# An antibody Fv against a Flavobacterium PRC-barrel protein

We start with an antibody Fv, modelled against a PRC-barrel domain-containing protein from Flavobacterium.

The target: MKLDKTKIIYEKWEQLSNKKVKLLLKDGSEKIGNIESFTHGTNSFIEYWILNKTNKPFNLLIEDGEWIKSSDLLEIYFYEDHSIIIL

The starting design: VH: QVQLKESGPGLVAPSQSLSITCTVSGFSIDPRSANWVRQPPEKGLEWLGMIRGLGRTYYNSALKSRLSITKDNSKSQVFLKMNSLQTDDTARYYCAMGPSRDKKLYWGQGTLVTVSA VL: NIMMTQSPSSLAVSAGEKVTMSCKSSQSLYDDDYGKNMLAWYQQKPGQSPKLLIYWASDRYSGVPDRFTGSGSGTDFTLTINSVQTEDLAVYYCHQAYEGGTFGGGTKLEIK

Computed backbone of the complex, before any changes:
């Protein structure tokens, strides 16, 4: 069985909450933002990563959260401590 | 079909605590912010607080010492607890779910809580 | 909390008339990261839950008629109803989402 790295990451989610990250995607693109939330899936514990591009919490407004699928994600870089998680 | 249903005690004595549950069906609450808003009879709306998708909470500063918002994603429930109730806490209490990919915002019908001796 | 002041507290107009109501915040609601004002307008008809009309100060929510127009920026915001219909009888609230949340006191619209 392959290790589901997203479950390991989720188990430490409080350490990741509101952290500024850079996501490197398989298509070579990069997405920068703060981790707002996750969704769960059947093939991985975290199916989507939801980025907030602002310092403000999502609220009763219609917000531009960006949804990144875990299967499209290569690497997460954390700006605060310069650590990297490779998926 | 989407439903938000607030369930609360109806009548509460002064100095007691209020607990209200918002039960959600029709979508996952995981990614959404959840908000509590109250409205005293014939008065305006008052935002109480919110819980973000990863559990961080924000509260109305005037009420912060008396409020606690939590949720249980597996049960699709959001909880409001308010301590030290007084008669001016009598209000209709609403839960509201912030948007997700669907760009939709959802409000419950609210539940009336009366604080009376 | 950011203070939100709405005016007038109530008004009455005839159907077909233009209505303007004001919402002022105690500090700017403009968010540099999004380039948008974090201000919403809600409509609450008698006996109903609040319904979102306008978000980001000027964007209409899904299904909202184009007679509803939001404008303004920073600390001064306006909701305009260009040709009031009888079904527009409601209280209108502004709501800031810049820091926590605050509703204004509401403007009650009556139709003569």
């Amino acid at each position: 069985m392959k290790l589901d790295k997203t479950k390991i990451i989720y188990e430490k989610w409080e350490q990741l909450s509101n952290k500024k990250v850079k996501l490197l995607l398989k298509d070579g693109s990069e997405k920068i933002g703060n981790i707002e939330s996750f969704t769960h899936g059947t093939n991985s514990f975290i199916e989507y990563w939801i980025l907030n591009k602002t310092n403000k919490p999502f609220n009763l407004l219609i917000e531009d959260g960006e949804w990144i699928k875990s299967s499209d994600l290569l690497e997460i870089y954390f700006y605060e401590d310069h650590s990297i998680i490779i998926l | 079909q989407v439903q938000l249903k607030e369930s609360g005690p109806g009548l509460v004595a002064p100095s007691q605590s209020l607990s209200i549950t918002c039960t959600v069906s029709g979508f996952s609450i995981d990614p959404r912010s959840a908000n509590w808003v109250r409205q005293p009879p014939e008065k305006g709306l008052e935002w109480l607080g919110m819980i973000r998708g990863l559990g961080r909470t924000y509260y109305n500063s005037a009420l912060k010492s008396r409020l606690s918002i939590t949720k249980d994603n597996s049960k699709s429930q959001v909880f409001l607890k308010m301590n030290s109730l007084q008669t001016d806490d009598t209000a209709r209490y609403y839960c509201a779910m912030g948007p997700s990919r669907d760009k939709k915002l959802y409000w419950g019908q609210g539940t009336l809580v009366t604080v009376s001796a | 909390n950011i203070m939100m002041t709405q005016s007038p507290s109530s008004l009455a107009v005839s159907a077909g008339e233009k209505v303007t109501m004001s919402c002022k915040s105690s500090q700017s609601l403009y968010d540099d990261d999004y380039g948008k004002n974090m201000l919403a307008w809600y409509q609450q008809k008698p006996g109903q839950s609040p319904k979102l009309l306008i978000y980001w100060a000027s964007d209409r929510y899904s299904g909202v008629p184009d007679r509803f127009t939001g404008s303004g920026s920073g600390t001064d915001f306006t909701l305009t109803i260009n040709s009031v219909q009888t079904e527009d009888l409601a209280v209108y609230y502004c709501h800031q989402a810049y820091e926590g949340g605050t509703f204004g006191g509401g403007t009650k619209l009556e139709i003569k």

Numbering runs sequentially along each chain, rather than by an antibody scheme. Every structure here, and every verdict on binding, is computed rather than measured.

The Fv sits across a strand and a loop of the target. At the strand, heavy-chain Leu54 lies along target Ile35 to Phe38, and heavy-chain Arg52 forms a salt bridge with target Glu36. Both chains gather around the loop, with its hydrophobic Leu60, Leu61 and Ile62. We compare each variant with the best design so far, from which it is made, and call that design the reference.

## Heavy-chain CDR-H2 and CDR-H3

We begin with lysine in place of heavy-chain Arg52, a variant predicted to bind about as tightly as the reference. Lysine preserves the salt bridge to target Glu36, so either positive side chain seems to serve. We keep arginine.

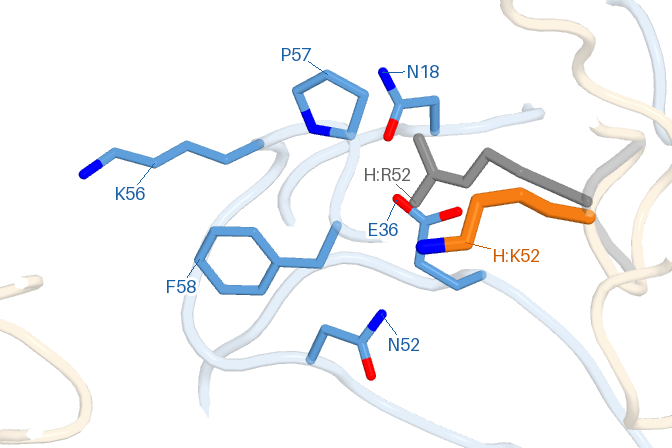
Lysine (orange) in place of heavy-chain Arg52 (gray), with target residues including Glu36 and Pro57 in blue. Dashes in these pictures mark polar contacts in a single prediction; only those that persist from model to model count as bonds in the text.

Tryptophan in place of heavy-chain Pro99 is expected to raise affinity. Proline rested against target Leu61 and Ile62; now the pose shifts, and tryptophan lies against target Thr39. Heavy-chain Pro31 reaches target Phe38, and heavy-chain Ser33 hydrogen-bonds to target Glu63. The gain may owe as much to this reseating as to the large ring itself. This becomes our reference.

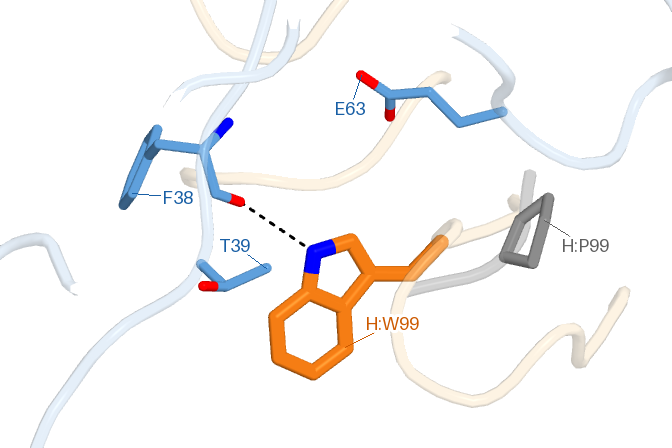
Tryptophan in place of heavy-chain Pro99, with the old binder overlaid on the new pose, beside target Phe38, Thr39 and Glu63.

Relative to this new reference, the variant with lysine in place of heavy-chain Arg52 probably binds the same. Arginine now bridges to target Glu36 and Glu63. Lysine touches both but pairs only with Glu36, which suggests the other bridge is dispensable. The reference stands.

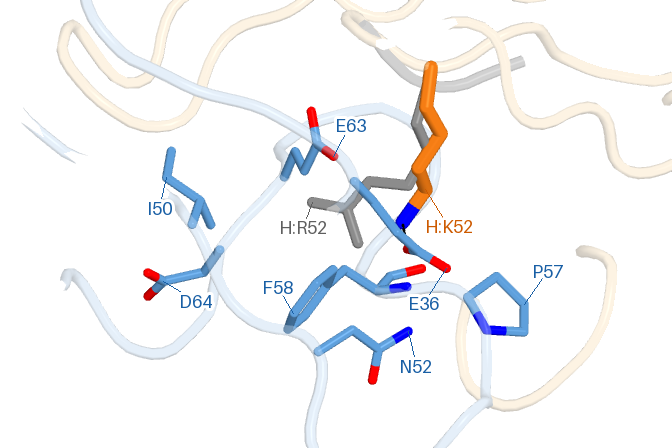
Lysine in place of heavy-chain Arg52, near target Glu36, Glu63 and Asp64.

Next come leucine in place of heavy-chain Arg52 and glutamate in place of heavy-chain Gly53, and predicted binding is far weaker. No reliable pose emerges, so we can only reason from the old contacts. The arginine's salt bridges are gone, and a negative charge arrives where glycine made a backbone hydrogen bond with target Glu36. Either could hurt, and we keep neither.

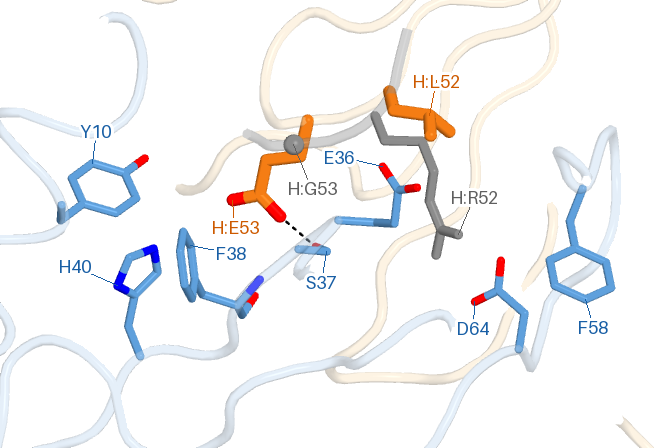
Leucine and glutamate in place of heavy-chain Arg52 and Gly53, with target Glu36, Ser37 and Phe38.

With proline in place of heavy-chain Arg101, modelled binding strength is higher. Arginine contacted target Thr39, Glu47 and Trp67, whereas proline simply rests on Trp67. Meanwhile, heavy-chain Arg52 trades its salt bridge with target Glu63 for one with Asp64. A compact residue may let the loop settle better, even at the cost of the charge pair with target Glu47. We carry proline forward.

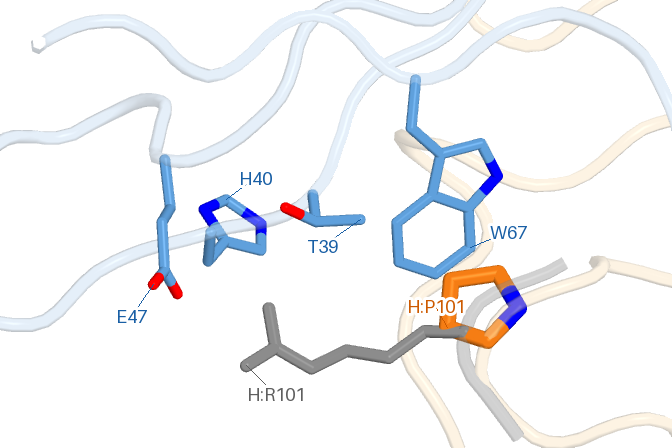
Proline in place of heavy-chain Arg101, near target Thr39, Glu47 and Trp67.

Phenylalanine in place of heavy-chain Tyr58, with arginine in place of heavy-chain Pro101, is predicted to yield a looser binder. Without its hydroxyl, the ring cannot hydrogen-bond to target Glu36 and Asn52. Arginine returns to target Thr39 and Glu47, undoing the previous substitution, so we cannot tell what the hydroxyl alone is worth. We set this pair aside.

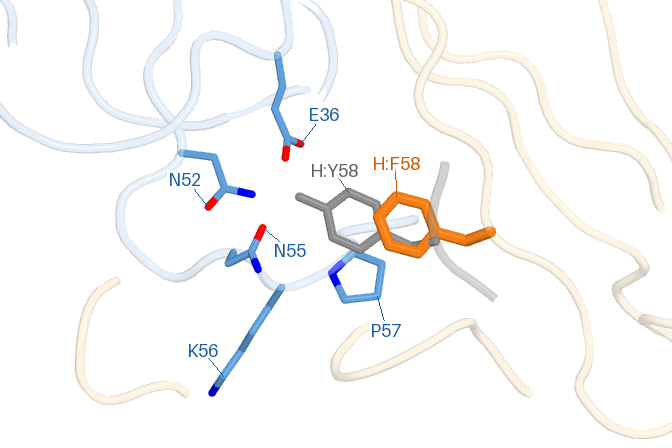
Phenylalanine in place of heavy-chain Tyr58, near target Glu36, Asn52 and Pro57.

The variant with leucine in place of heavy-chain Lys103 is computed to bind less tightly. A salt bridge to target Glu63 gives way to hydrophobic contact with target Ile62, and heavy-chain Gly53 loses its backbone hydrogen bond to the strand. Perhaps a polar side chain better suits this acidic neighbourhood. Lysine stays.

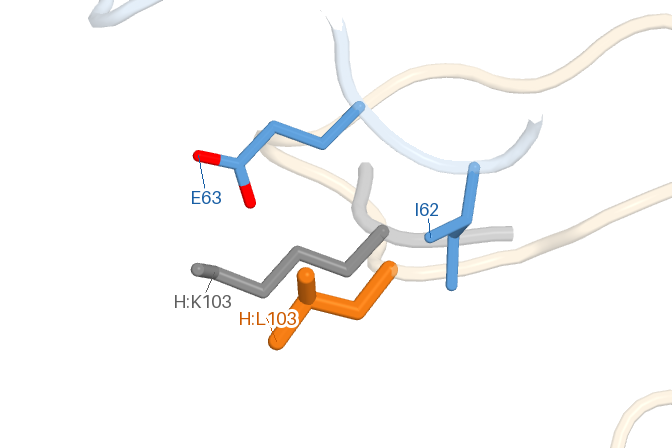
Leucine in place of heavy-chain Lys103, with the old binder overlaid on the new pose, beside target Ile62 and Glu63.

Asparagine in place of heavy-chain Arg52, with alanine in place of heavy-chain Tyr58, is expected to lower affinity sharply. Asparagine still hydrogen-bonds to target Glu36, but cannot replace the salt bridges to it and to target Asp64. Alanine retains only the contact with target Pro57. Together they probably leave the glutamate poorly partnered, and we drop both.

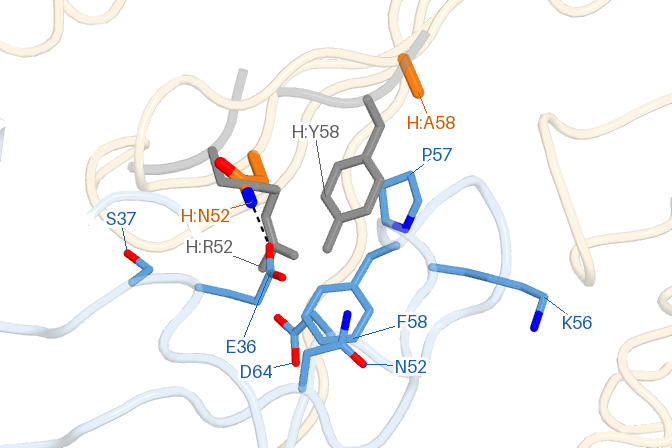
Asparagine and alanine in place of heavy-chain Arg52 and Tyr58, near target Glu36, Pro57 and Asp64.

## Both chains along the target's strand and loop

Now take lysine in place of heavy-chain Arg52 with phenylalanine in place of light-chain Met38: this variant is predicted to bind better. Lysine holds target Glu36, gives up Asp64 and hydrogen-bonds to the target's Pro57 backbone. Where methionine touched only target Phe58, the aromatic ring also reaches Lys56 and Leu61. Heavy-chain Asn35, Val37 and Trp107 gain contacts with target Leu60. Lysine's earlier neutrality points toward the ring as the cause, though this pair cannot prove it. Both enter the reference.

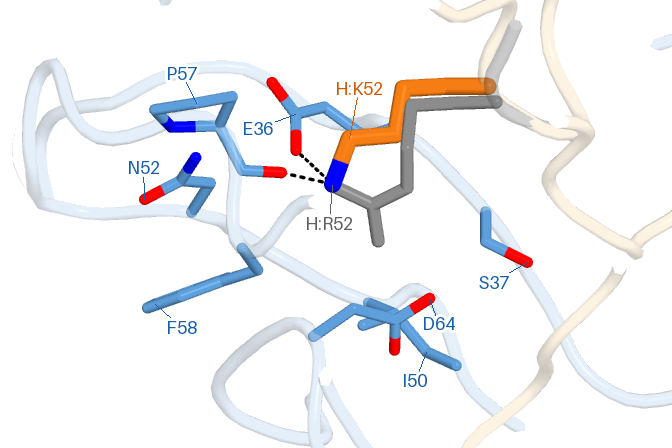
Lysine in place of heavy-chain Arg52, near target Glu36, Pro57 and Asp64.

Consider proline in place of heavy-chain Trp99 with leucine in place of light-chain Phe38, where computed binding is far weaker. Tryptophan had been hydrogen-bonding to target Ser37 and the target's Phe38 backbone; proline finds no lasting contact. Leucine touches target Phe58 and Leu60 but misses Lys56 and Leu61. The hold on both strand and loop appears to suffer, so the reference stands.

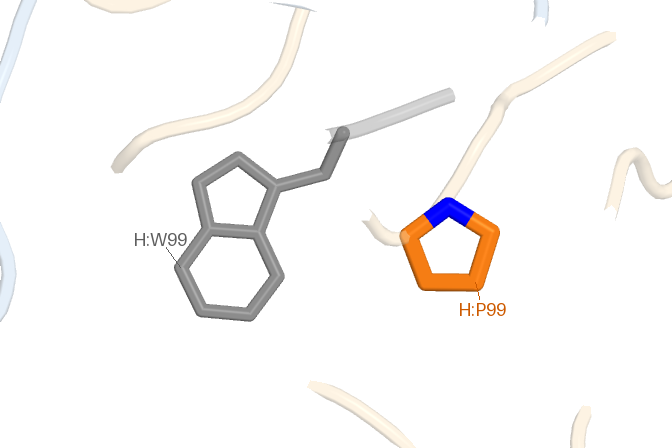
Proline in place of heavy-chain Trp99, with the old binder overlaid on the new pose and no target residue near enough to draw.

With only leucine in place of light-chain Phe38, predicted binding strength is lower. Leucine reaches target Lys56 and Phe58 but not Leu61, suggesting that the broad ring fills this space better. The milder drop implies that removing tryptophan added to the previous loss. We keep phenylalanine.

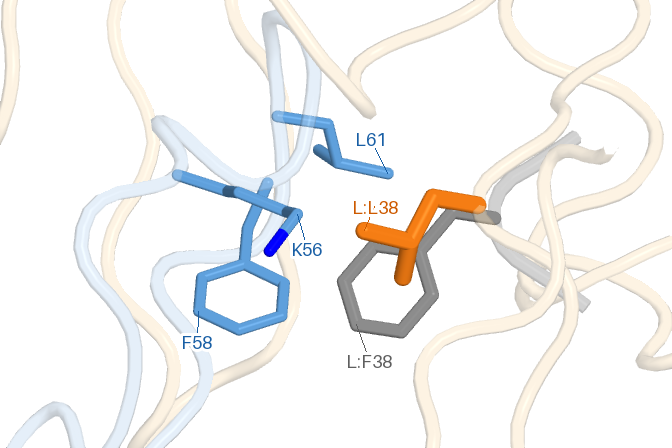
Leucine in place of light-chain Phe38, beside target Lys56, Phe58 and Leu61.

Aspartate in place of heavy-chain Gly53, with histidine in place of light-chain Tyr55, is predicted to yield a much looser binder. Histidine, like tyrosine, rests on target Ile62. Aspartate hydrogen-bonds to target Ser37, but the backbone bond to target Glu36 disappears. An acid beside that glutamate is again a plausible culprit, although it is not tested alone. Neither substitution is kept.

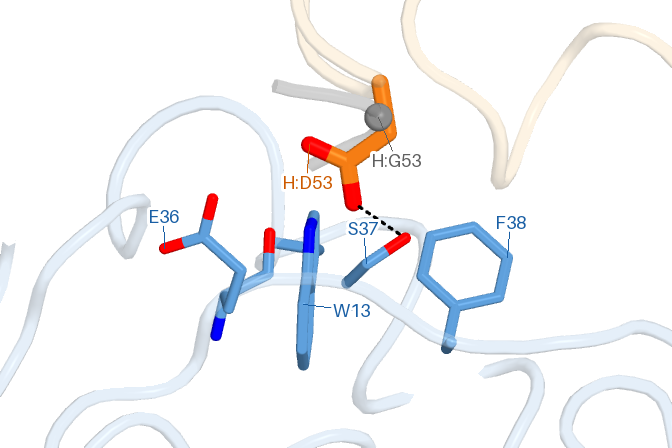
Aspartate in place of heavy-chain Gly53, near target Trp13, Glu36, Ser37 and Phe38.

## CDR-H3, CDR-L3 and CDR-H2

The variant with asparagine in place of heavy-chain Gly98 and glycine in place of heavy-chain Pro101 is modelled to bind more tightly. Where glycine had no stable contact, asparagine hydrogen-bonds to the target backbone at Phe58 and Leu61, a job that suits an amide able to donate and accept. The new glycine only grazes target Trp67, on which proline rested. The added bonds are an attractive explanation, but a freer loop could contribute too. We carry both forward.

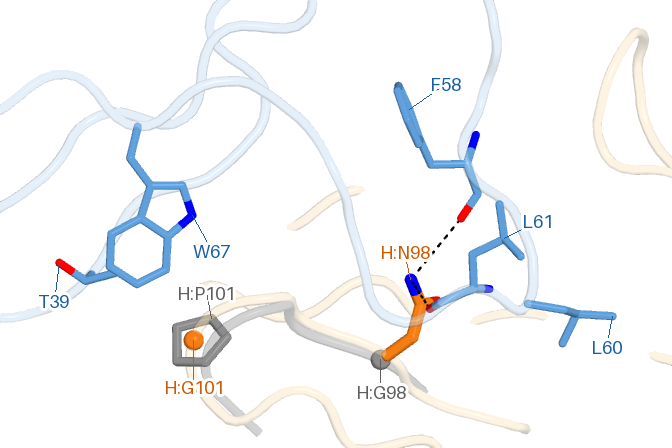
Asparagine and glycine in place of heavy-chain Gly98 and Pro101, near target Phe58, Leu61 and Trp67.

Glutamine in place of light-chain Tyr98 is expected to leave affinity intact. Both lie against target Lys56, and glutamine adds a hydrogen bond to it without evident benefit. Tyrosine stays.

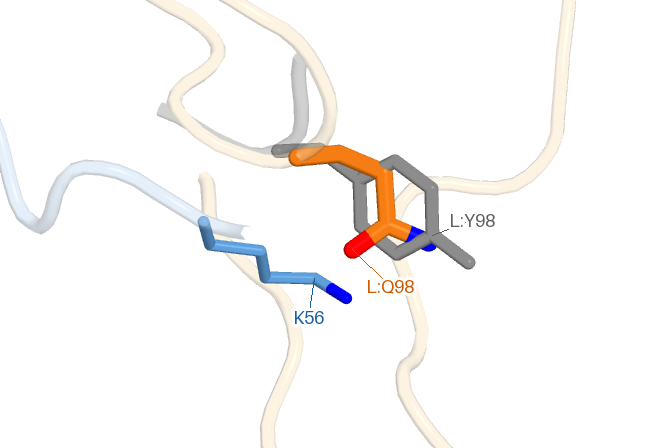
Glutamine in place of light-chain Tyr98, beside target Lys56.

With glycine in place of light-chain Tyr98, the Fv is predicted to bind about the same as the reference. Glycine scarcely reaches target Lys56 and Pro57, so the tyrosine's contact apparently contributes little. The reference is unchanged.

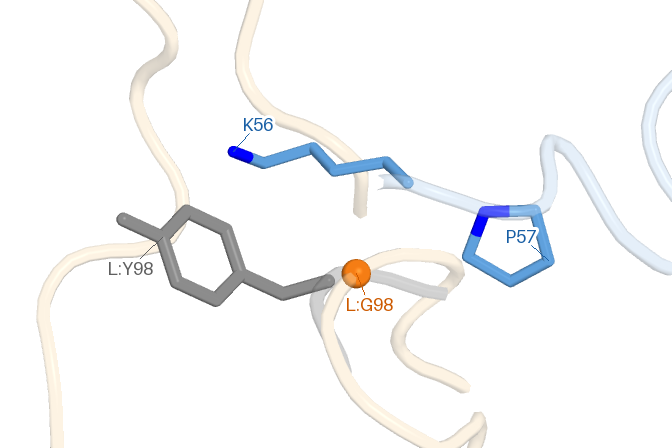
Glycine in place of light-chain Tyr98, near target Lys56 and Pro57.

Next we assess glutamine in place of heavy-chain Lys103 with serine in place of light-chain Gly101, and computed binding is on par with the reference. Glutamine stays against target Ile62 but loses the salt bridge to target Glu63, which instead takes hydrogen bonds from light-chain Tyr34 and Trp56. Serine hydrogen-bonds to target Asn59, which glycine only brushed. Gains and losses may cancel, and we adopt neither substitution.

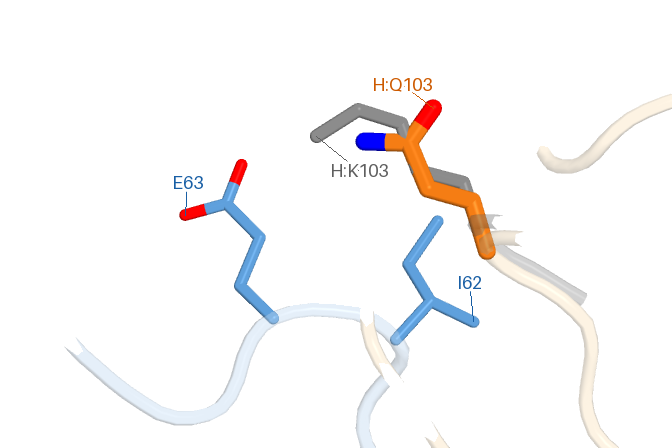
Glutamine in place of heavy-chain Lys103, beside target Ile62 and Glu63.

For lysine in place of heavy-chain Arg56, predicted binding strength is level with the reference. The salt bridge to target Glu36 survives, while the hydrogen bonds to target Asn34 and Asn55 go, suggesting that those add little. We keep arginine.

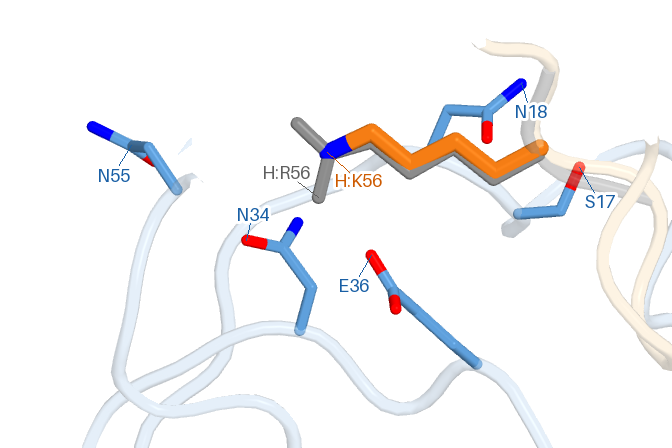
Lysine in place of heavy-chain Arg56, near target Asn18, Asn34, Glu36 and Asn55.

## The whole interface

Our best design therefore carries heavy-chain Lys52, Asn98, Trp99 and Gly101, together with light-chain Phe38. It is predicted to bind far better than the starting design, and its interface is modelled with confidence.

Its sequence: VH: QVQLKESGPGLVAPSQSLSITCTVSGFSIDPRSANWVRQPPEKGLEWLGMIKGLGRTYYNSALKSRLSITKDNSKSQVFLKMNSLQTDDTARYYCAMNWSGDKKLYWGQGTLVTVSA VL: NIMMTQSPSSLAVSAGEKVTMSCKSSQSLYDDDYGKNFLAWYQQKPGQSPKLLIYWASDRYSGVPDRFTGSGSGTDFTLTINSVQTEDLAVYYCHQAYEGGTFGGGTKLEIK

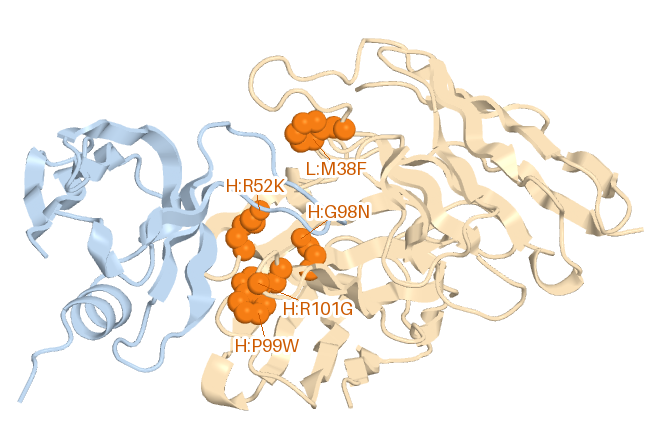
The final complex, with the target in pale blue, the binder in pale orange and side chains that differ from the start as orange spheres.

So what does this target want? Around its Glu36, the predictions favor positive charge and hydrogen-bond donors: lysine or arginine at heavy-chain 52 and 56, with tyrosine at heavy-chain 58. Heavy-chain Gly53 and Leu54 meet the strand backbone to backbone, and tryptophan is favored over proline at heavy-chain 99, further along that strand.

At the target's loop, they favor an aromatic ring at light-chain 38 and hydrophobic surroundings for target Leu60, Leu61 and Ile62. They also favor an amide at heavy-chain 98 that reaches the target's backbone, tested only alongside glycine at heavy-chain 101. Heavy-chain 103 seems best kept polar, while light-chain 98 tolerates very different residues.

The predictions argue against arginine at heavy-chain 101, and against leucine at heavy-chain 103 or light-chain 38. On the evidence of paired substitutions only, they also warn against removing the positive charge at heavy-chain 52 or placing an acid at heavy-chain 53, right beside the target's Glu36.